# Designing a nanobody against the FAD assembly factor SdhE

The target was SdhE from Hyphomicrobiales, or possibly one domain of it: MSGLTRSSDGLDERRRRILFRAWHRGMREMDLILGGFANVEIETLSDAELDAFEALLEPDDQKVFSWISASEPTPAEFDTPLFRKIRDFHLSGRGLPA

The starting nanobody, numbered sequentially rather than by an antibody scheme, was: QVQLQESGGGLVQTGGSLRLSCKASGRTSDIQYMAWSRQAPGKQREFVASIAWSTSNAYYSGSVKGRFTVSRDNAKETVYLQMNDLKPEDSAVYYCAALVAPYDGGGRRLLRYWGRGTQVTVSS

Here is the predicted structure of the unmutated complex.
Amino acid sequence: MSGLTRSSDGLDERRRRILFRAWHRGMREMDLILGGFANVEIETLSDAELDAFEALLEPDDQKVFSWISASEPTPAEFDTPLFRKIRDFHLSGRGLPA
Amino acid sequence: QVQLQESGGGLVQTGGSLRLSCKASGRTSDIQYMAWSRQAPGKQREFVASIAWSTSNAYYSGSVKGRFTVSRDNAKETVYLQMNDLKPEDSAVYYCAALVAPYDGGGRRLLRYWGRGTQVTVSS
């Protein structure tokens, strides 16, 4: 576990689980992308956005990265407003330490 | 390892057009995508457009979709941002970034390089 994960204090159990899963992907780059976004946004995501986040945690990380980088098209079931928030957060250069 | 040089910024009237360029040099073979971002005074940097290096597939932020086009010159390791129908809210410093993913023995690492930025000012 890197020191990059935010504190889970004050989060409900569902949000704590999503935050944990976002940082424990098995692919370092996806830890940084998903975990970096979750550090900033997890507290304020709507229930629908949490549903989409949980769904996005299931596919292989290399596939999710291929969608973010546009090396493969994003399947319609994963091309949600939440996915686009994560993608745009990453593409703007946010979530990673300087 | 990768150097980025933006050009093409300037002053333009509302409704006008500009084309930004970003020349990549150095070890460009590991580039996964290039992206344009922008930052207005007092605001966070925001995503504008990206282009995948291998496929030239592109993403656009909702605020620019339909007005801006990102493209790549196959021969020159240069990406462009064609900005049409410019509005005062498009005024910002525009930054080019490259994401590279060199193999490091345990997996690929993400390394992001930034240009110095170019100012775009859209007058009313």
């Amino acid at each position: 576990m890197s020191g990059l994960t935010r504190s889970s204090d004050g989060l409900d159990e569902r949000r704590r689980r999503i935050l944990f899963r976002a940082w424990h992907r098995g692919m370092r780059e996806m830890d940084l992308i998903l975990g970096g976004f979750a550090n900033v946004e997890i507290e304020t995501l709507s229930d629908a956005e949490l549903d989409a986040f949980e769904a996005l945690l299931e596919p292989d990380d290399q596939k999710v990265f291929s969608w973010i980088s546009a090396s493969e098209p994003t399947p319609a079931e994963f091309d949600t407003p939440l996915f686009r928030k994560i993608r745009d957060f990453h593409l703007s250069g946010r979530g990673l330490p300087a | 390892q990768v150097q980025l040089q933006e050009s093409g910024g300037g002053l333009v009237q509302t409704g006008g057009s500009l084309r930004l360029s970003c020349k990549a040099s150095g070890r460009t073979s590991d580039i996964q995508y290039m992206a344009w971002s922008r930052q207005a005074p007092g605001k966070q940097r925001e995503f504008v457009a990206s282009i995948a290096w291998s496929t030239s597939n592109a993403y656009y932020s909702g605020s620019v979709k339909g007005r801006f086009t990102v493209s790549r010159d196959n021969a020159k390791e240069t990406v462009y941002l064609q900005m049409n129908d410019l509005k005062p809210e498009d005024s910002a410093v525009y930054y080019c970034a490259a994401l590279v993913a060199p193999y490091d023995g345990g997996g690929r690492r993400l390394l992001r390089y930034w240009g110095r930025g170019t100012q775009v000012t859209v007058s009313s």

All structures and outcomes here were computed, and none was measured in an assay.

## L99F and A101W

With L99F and A101W, both in CDR3, the predicted grip on the target was tighter than that of the starting design. Leu99 had rested against the target's Phe65, whereas Phe99 reached His90, Leu91 and Leu96. Ala101 had made no steady contact, but Trp101 lay against the target's Met27, Glu29 and Phe65 and hydrogen-bonded to Glu29.

Elsewhere, the binder's Tyr33 gained contact with Phe65 and its Trp114 with Ser92, while its Arg112 lost a hydrogen bond to the His90 backbone. The new rings probably buried more nonpolar surface, although neither could be credited alone. This variant became the reference, the best design so far and the base for further mutations.

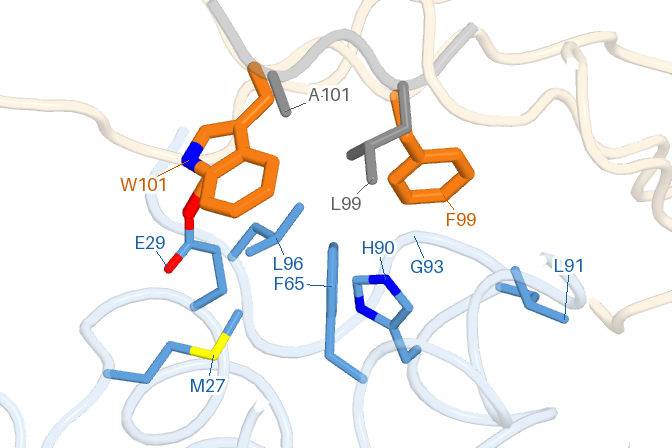
L99F and A101W are shown with old side chains in gray, new ones in orange, and target residues, including Met27, Glu29, Phe65, His90, Leu91 and Leu96, in blue. Dashes in these pictures mark polar contacts in a single prediction; a bond that most other predictions lack is treated as absent in the text.

## Y59W and F99V

Given Y59W and F99V, predicted binding dropped sharply. In CDR2, Tyr59 had touched the target's Ala70 and Arg87 and hydrogen-bonded to Thr74 and the Trp67 backbone. Tryptophan is bulkier and lacks the hydroxyl, while valine has much less reach than Phe99. Either might have spoiled the fit, but the variant could not be placed reliably on the target, so its contacts were unknown.

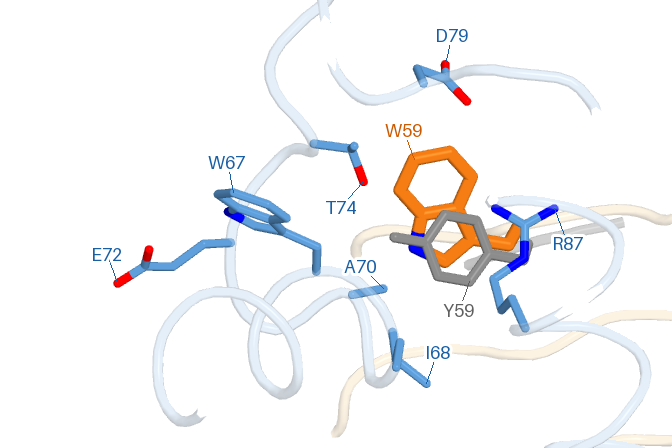
Y59W is shown near the target's Trp67, Ala70, Thr74 and Arg87.

## S50G and G107S

The S50G and G107S variant was predicted to bind far more loosely than the reference. Ser50 in CDR2 had touched the target's Leu91, and glycine gave up that contact. Position 107 in CDR3 had no steady contact before or after. A gap beside Leu91 may have been costly, as may the loss of glycine's backbone freedom in CDR3.

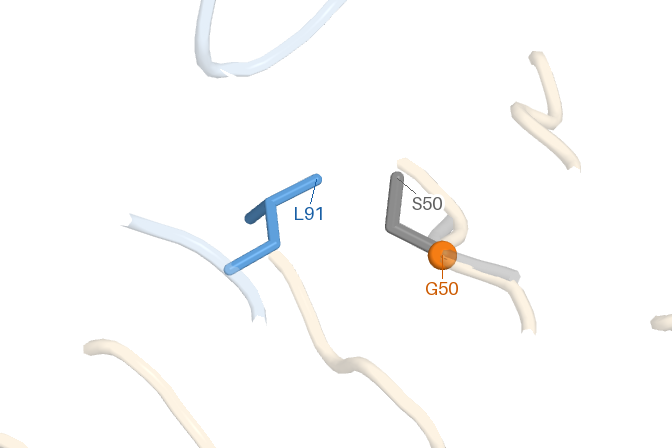
S50G is shown beside the target's Leu91.

## T55L and R112G

T55L and R112G made the modelled grip much looser. Thr55 in CDR2 had touched the target's Ser71 and hydrogen-bonded to the Ala70 backbone; leucine, having no hydroxyl, kept only the Ser71 contact. Arg112 in CDR3 had lain along the target's Gly93 and Leu96 and bonded to the Gly93 backbone, and glycine kept none of this. Both mutations thus removed a link to the target's main chain, a plausible cause of the decline.

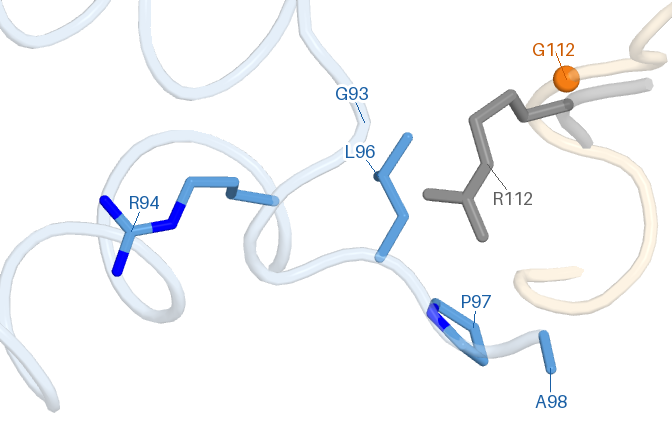
R112G is shown with the target's loop residues Gly93, Arg94, Leu96, Pro97 and Ala98.

## Y33R and A52G

With Y33R and A52G, computed binding fell steeply. Tyr33 in CDR1 had nestled among the target's Phe65, Ser69, His90 and Leu91, with a hydrogen bond to His90. Ala52 in CDR2 had touched the target's Ala70. No dependable arrangement emerged for the variant, but a flexible, charged arginine would probably suit the tyrosine's partly nonpolar site poorly, and glycine removed the alanine's methyl group.

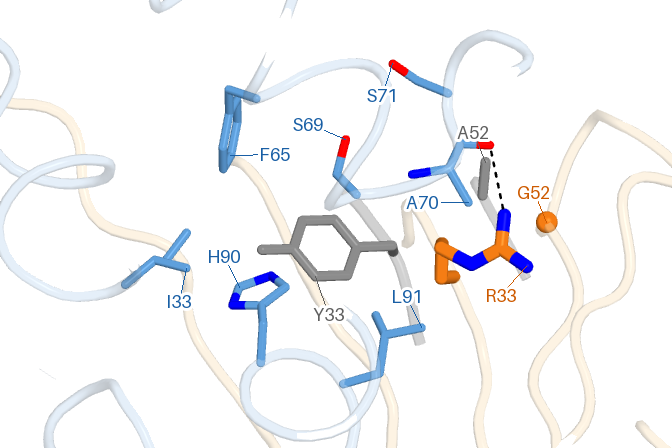
Y33R and A52G are shown near the target's Phe65, Ser69, Ala70, His90 and Leu91.

## Y33R and L110M

Pairing Y33R with L110M gave a binder expected to be far weaker than the reference. Leu110 in CDR3 had rested against the target's Glu29, Phe65 and Leu96; the position of Met110 was unknown because the complex was again uncertain. Since methionine is a fairly conservative replacement, suspicion fell on the recurring Y33R, although it was never tested alone.

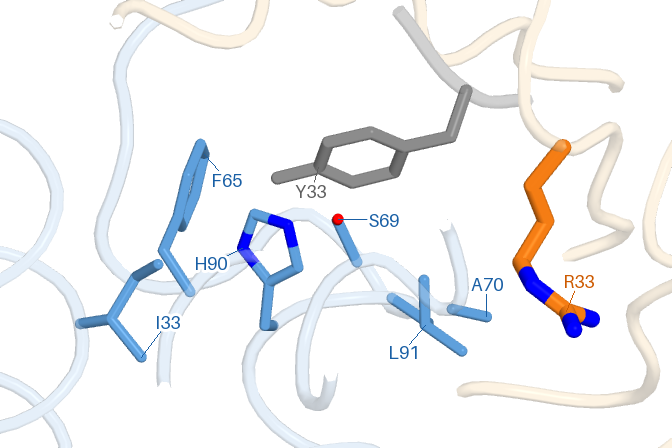
Y33R is shown among the target's Phe65, Ser69, His90 and Leu91.

## S50T and F99I

The S50T and F99I variant had a much looser predicted grip, and its placement was too uncertain to assign contacts. Both original residues had touched the target's Leu91, with Phe99 also reaching His90 and Leu96. Threonine and isoleucine branch close to the backbone, so they may have crowded this patch while failing to replace the ring's flat surface.

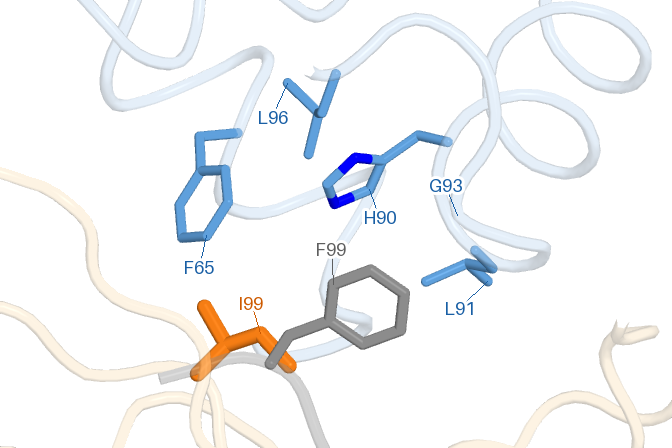
F99I is shown near the target's His90, Leu91 and Leu96.

## S56G and R112E

Given S56G and R112E, predicted binding dropped. Position 56 in CDR2 made no steady contact in either form. Glu112 only grazed the target's His90, Gly93 and Leu96, and lacked the arginine's hydrogen bond to the Gly93 backbone. The binder's Phe47 also lost contact with Ser92, and its Phe99 with Leu96. Glutamate is shorter and cannot donate a hydrogen bond to a backbone carbonyl, which could explain the loosening.

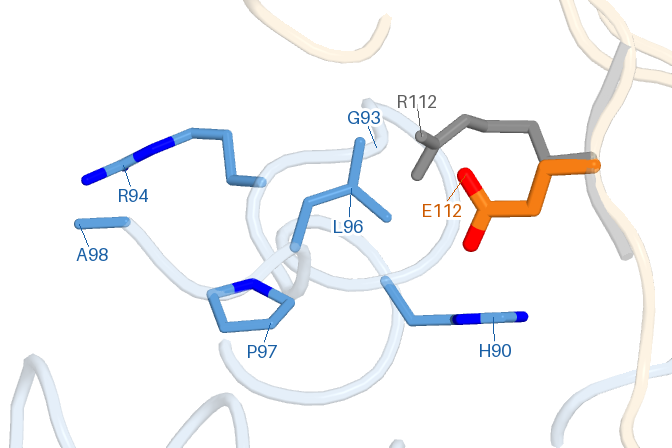
R112E is shown near the target's His90, Gly93 and Leu96.

## Q32V and D104I

The Q32V and D104I variant was predicted to bind more tightly than the reference. Neither position 32 in CDR1 nor position 104 in CDR3 touched the target steadily, before or after. The binder's Arg109 moved close to the target's Arg28, a pairing of like charges that would not normally help. The contacts therefore did not explain the gain, though these branched, nonpolar residues may have influenced loop shape. This variant became the reference, carrying L99F and A101W with it.

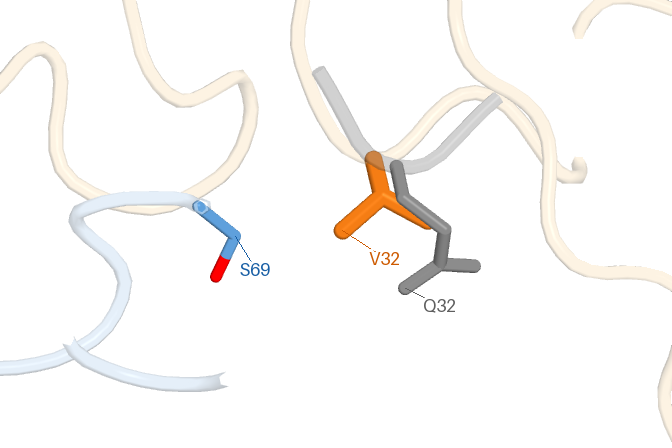
Q32V is shown with the target's Ser69.

## Y33N and W101Y

With Y33N and W101Y, the computed grip was far looser than that of the new reference. Asn33 exchanged the tyrosine's broad contacts for a hydrogen bond to the target's Ser69 backbone. Tyr101 still touched the target's Glu29 and Phe65 but lost Met27 and the bond to Glu29.

The binder's Leu110 and Arg112 gained hydrogen bonds involving backbone atoms, to Glu29 and Leu96 respectively. However, its Thr55 and Asn57 lost their bonds to Ala70, and Thr55 left Ser71, suggesting that CDR2 had shifted away.

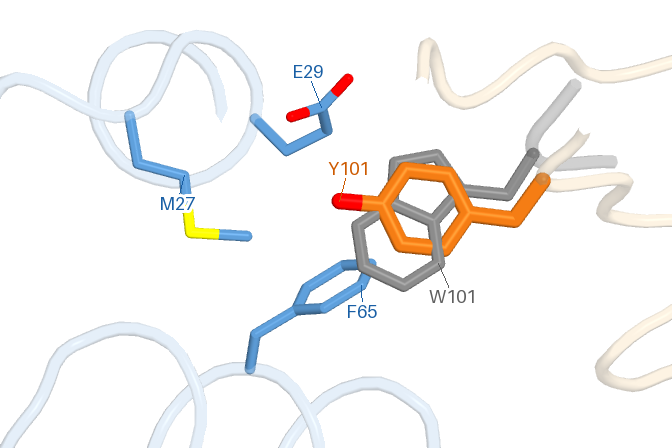
W101Y is shown near the target's Met27, Glu29 and Phe65.

## F99I and W101A

F99I and W101A lowered predicted binding greatly, leaving no trustworthy model of the complex. They removed the rings that had covered the target from Met27 and Phe65 across to Leu91 and Leu96. The starting design had been modelled in place with Ala101, so isoleucine at 99 was perhaps the more disruptive change.

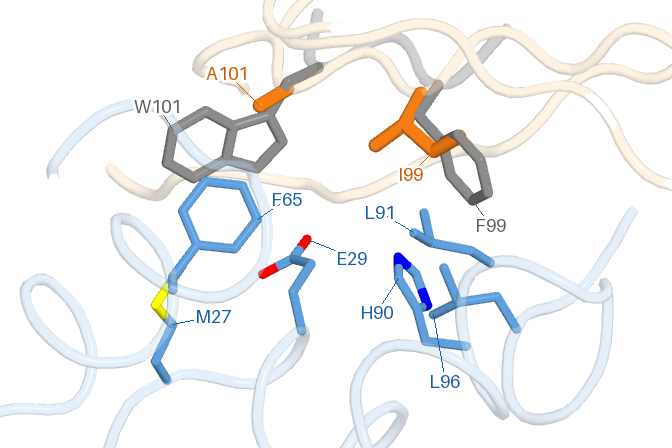
W101A and F99I are shown near the target's Met27, Glu29, Phe65, His90, Leu91 and Leu96.

## F99L and R108L

The F99L and R108L variant was expected to bind far less tightly than the reference, and its contacts could not be established. Leucine replaced the ring facing the target's His90, Leu91 and Leu96. Arg108 in CDR3 had only brushed the target's Glu29, but its positive charge may have been useful there. Because Leu99 had been accommodated in the starting design, its return did not readily explain the whole loss.

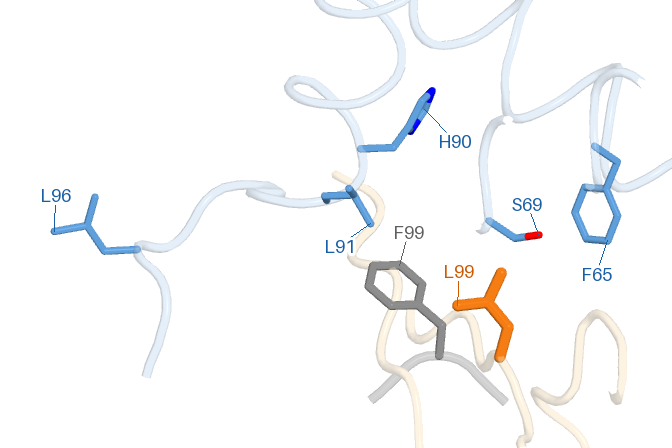
F99L is shown near the target's Phe65, His90, Leu91 and Leu96.

## S54E and W101S

With S54E and W101S, the predicted grip was no tighter or looser than before. Position 54 in CDR2 made no steady contact in either form. Ser101 gave up the tryptophan's packing but retained a hydrogen bond to the target's Glu29. Meanwhile, the binder's Gln44 gained packing against Arg94, and its Leu110 against Ile33.

A large ring at 101 was thus dispensable in this combination, perhaps because the hydrogen bond survived and other contacts compensated. The reference was kept.

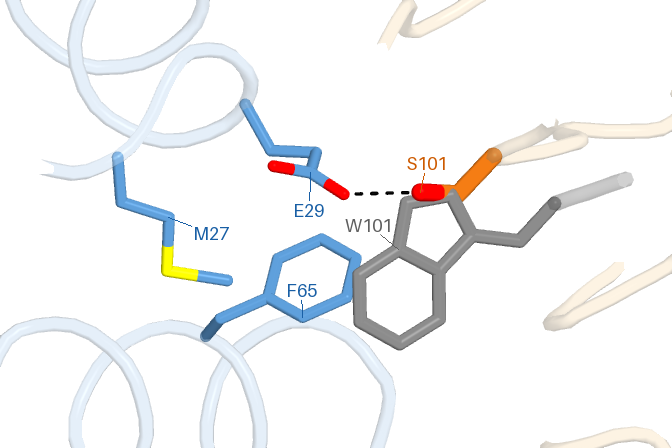
W101S is shown near the target's Met27, Glu29 and Phe65.

## S50T and W101F

Given S50T and W101F, modelled binding dropped sharply. Thr50 still touched the target's Leu91. Phe101 stayed against the target's Glu29 and Phe65 but lost Met27 and could not donate a side-chain hydrogen bond.

The binder's Tyr59 gained a bond to Arg87 but lost its Trp67 bond and Ala70 contact, and its Thr55 lost the bond to Ala70. The added methyl at 50 may have displaced CDR2, and the missing donor at 101 may also have mattered.

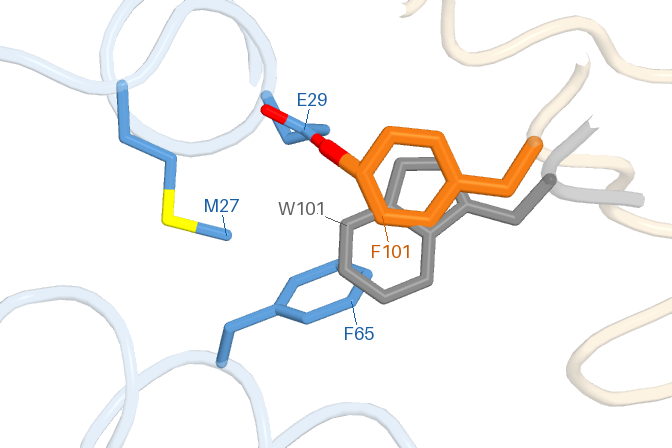
W101F is shown near the target's Met27, Glu29 and Phe65.

## Y33W and W101R

The Y33W and W101R variant was predicted to be far weaker than the reference, with no reliable placement on the target. Tryptophan may have been too large for the tyrosine's site between the target's Phe65 and Leu91. Arginine at 101 could in principle pair with the target's Glu29, but it also brought a charge beside nonpolar Met27 and Phe65.

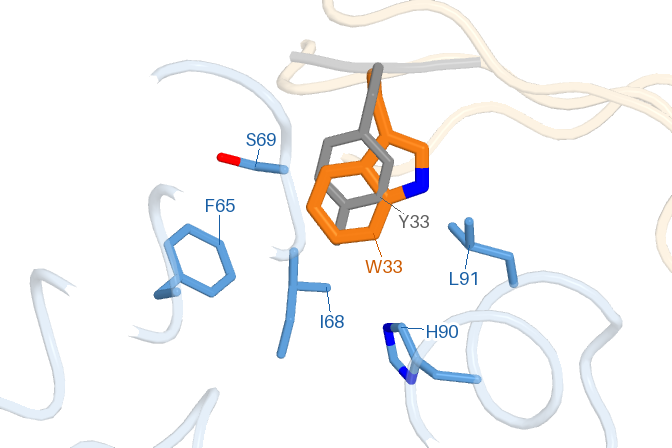
Y33W is shown among the target's Phe65, Ile68, Ser69, His90 and Leu91.

## Y33N and R112S

Y33N and R112S left the computed grip much looser. Asn33 touched only the target's Ser69. Arg112 had lain along the target's Gly93 and Leu96, bonding to the backbones of Gly93 and Pro97, whereas serine merely skimmed Pro97 and Ala98. The binder's Phe47, Ser50 and Thr55 also lost contact with Ser92, Leu91 and Ser71, respectively. The shorter side chains apparently could not hold the surfaces together as well.

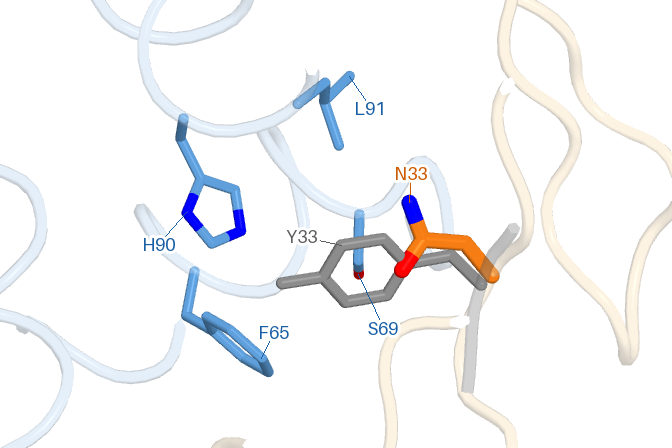
Y33N is shown near the target's Phe65, Ser69, His90 and Leu91.

## Y33T and Y59F

With Y33T and Y59F, predicted binding dropped. Thr33 hydrogen-bonded to the target's Ser69 backbone but gave up Phe65, His90 and Leu91. Phe59 remained against the target's Ala70 and Arg87 but lost the bonds to Trp67 and Thr74, consistent with removal of the hydroxyl. The binder's Ser50 also left Leu91, and its Asn57 stopped packing against Ala70. Both tyrosines seemed useful, although their contributions could not be separated.

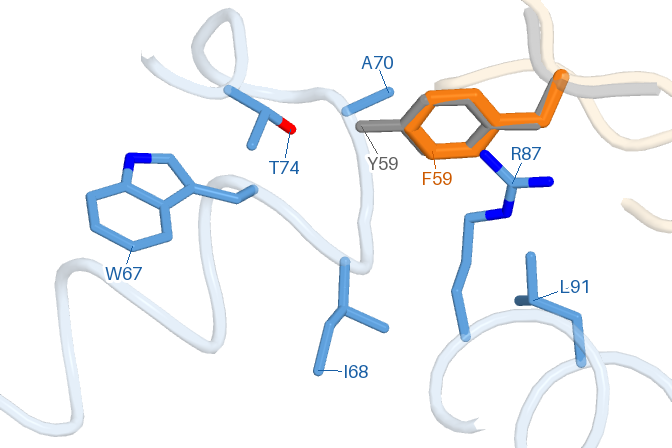
Y59F is shown near the target's Trp67, Ala70, Thr74 and Arg87.

## The resulting design

The best design carried Q32V, L99F, A101W and D104I. It had a confidently modelled interface and was predicted to bind far more tightly than the starting nanobody.

Its sequence was: QVQLQESGGGLVQTGGSLRLSCKASGRTSDIVYMAWSRQAPGKQREFVASIAWSTSNAYYSGSVKGRFTVSRDNAKETVYLQMNDLKPEDSAVYYCAAFVWPYIGGGRRLLRYWGRGTQVTVSS

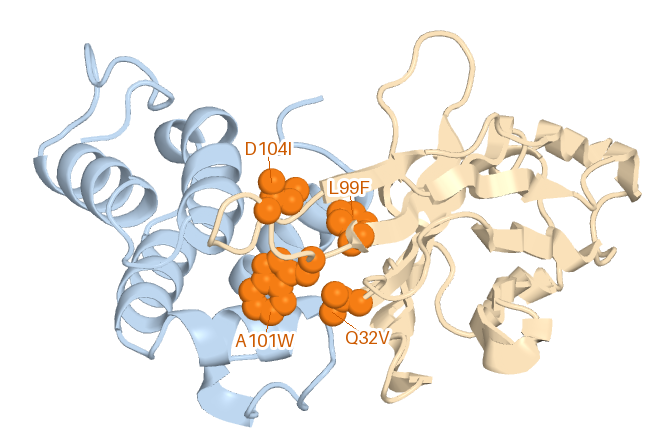
The final complex is shown with the target in pale blue, the binder in pale orange and the side chains that differ from the start as orange spheres.

## What the predictions favored against SdhE

Because mutations came in pairs, preferences at individual positions remained inferences. The predictions favored aromatic cover for the target's Phe65, His90, Leu91 and Leu96, supplied by the binder's Tyr33 and Phe99 with Leu110 alongside. At binder position 101, tryptophan and serine both bonded to the target's Glu29 and appeared in the best-performing variants, suggesting that a well-placed donor mattered more than bulk.

Along the target's Trp67 to Thr74 stretch, the predictions favored hydrogen bonds from the binder's Thr55, Asn57 and Tyr59, with small residues at 50 and 52, namely serine and alanine. The target's Gly93 to Pro97 loop suited a long donor, the binder's Arg112. Framework residues Gln44, Arg45, Phe47 and Trp114 completed the interface around the target's Asp88 to Arg94 but were never varied. Val32 and Ile104 were favored as a pair without steady target contact.

The changes to avoid, on these predictions, were replacing Tyr33, putting an aliphatic residue at 99, deleting or branching the side chain at 50, shortening Arg112 or reversing its charge, and removing the hydroxyls at 55 and 59.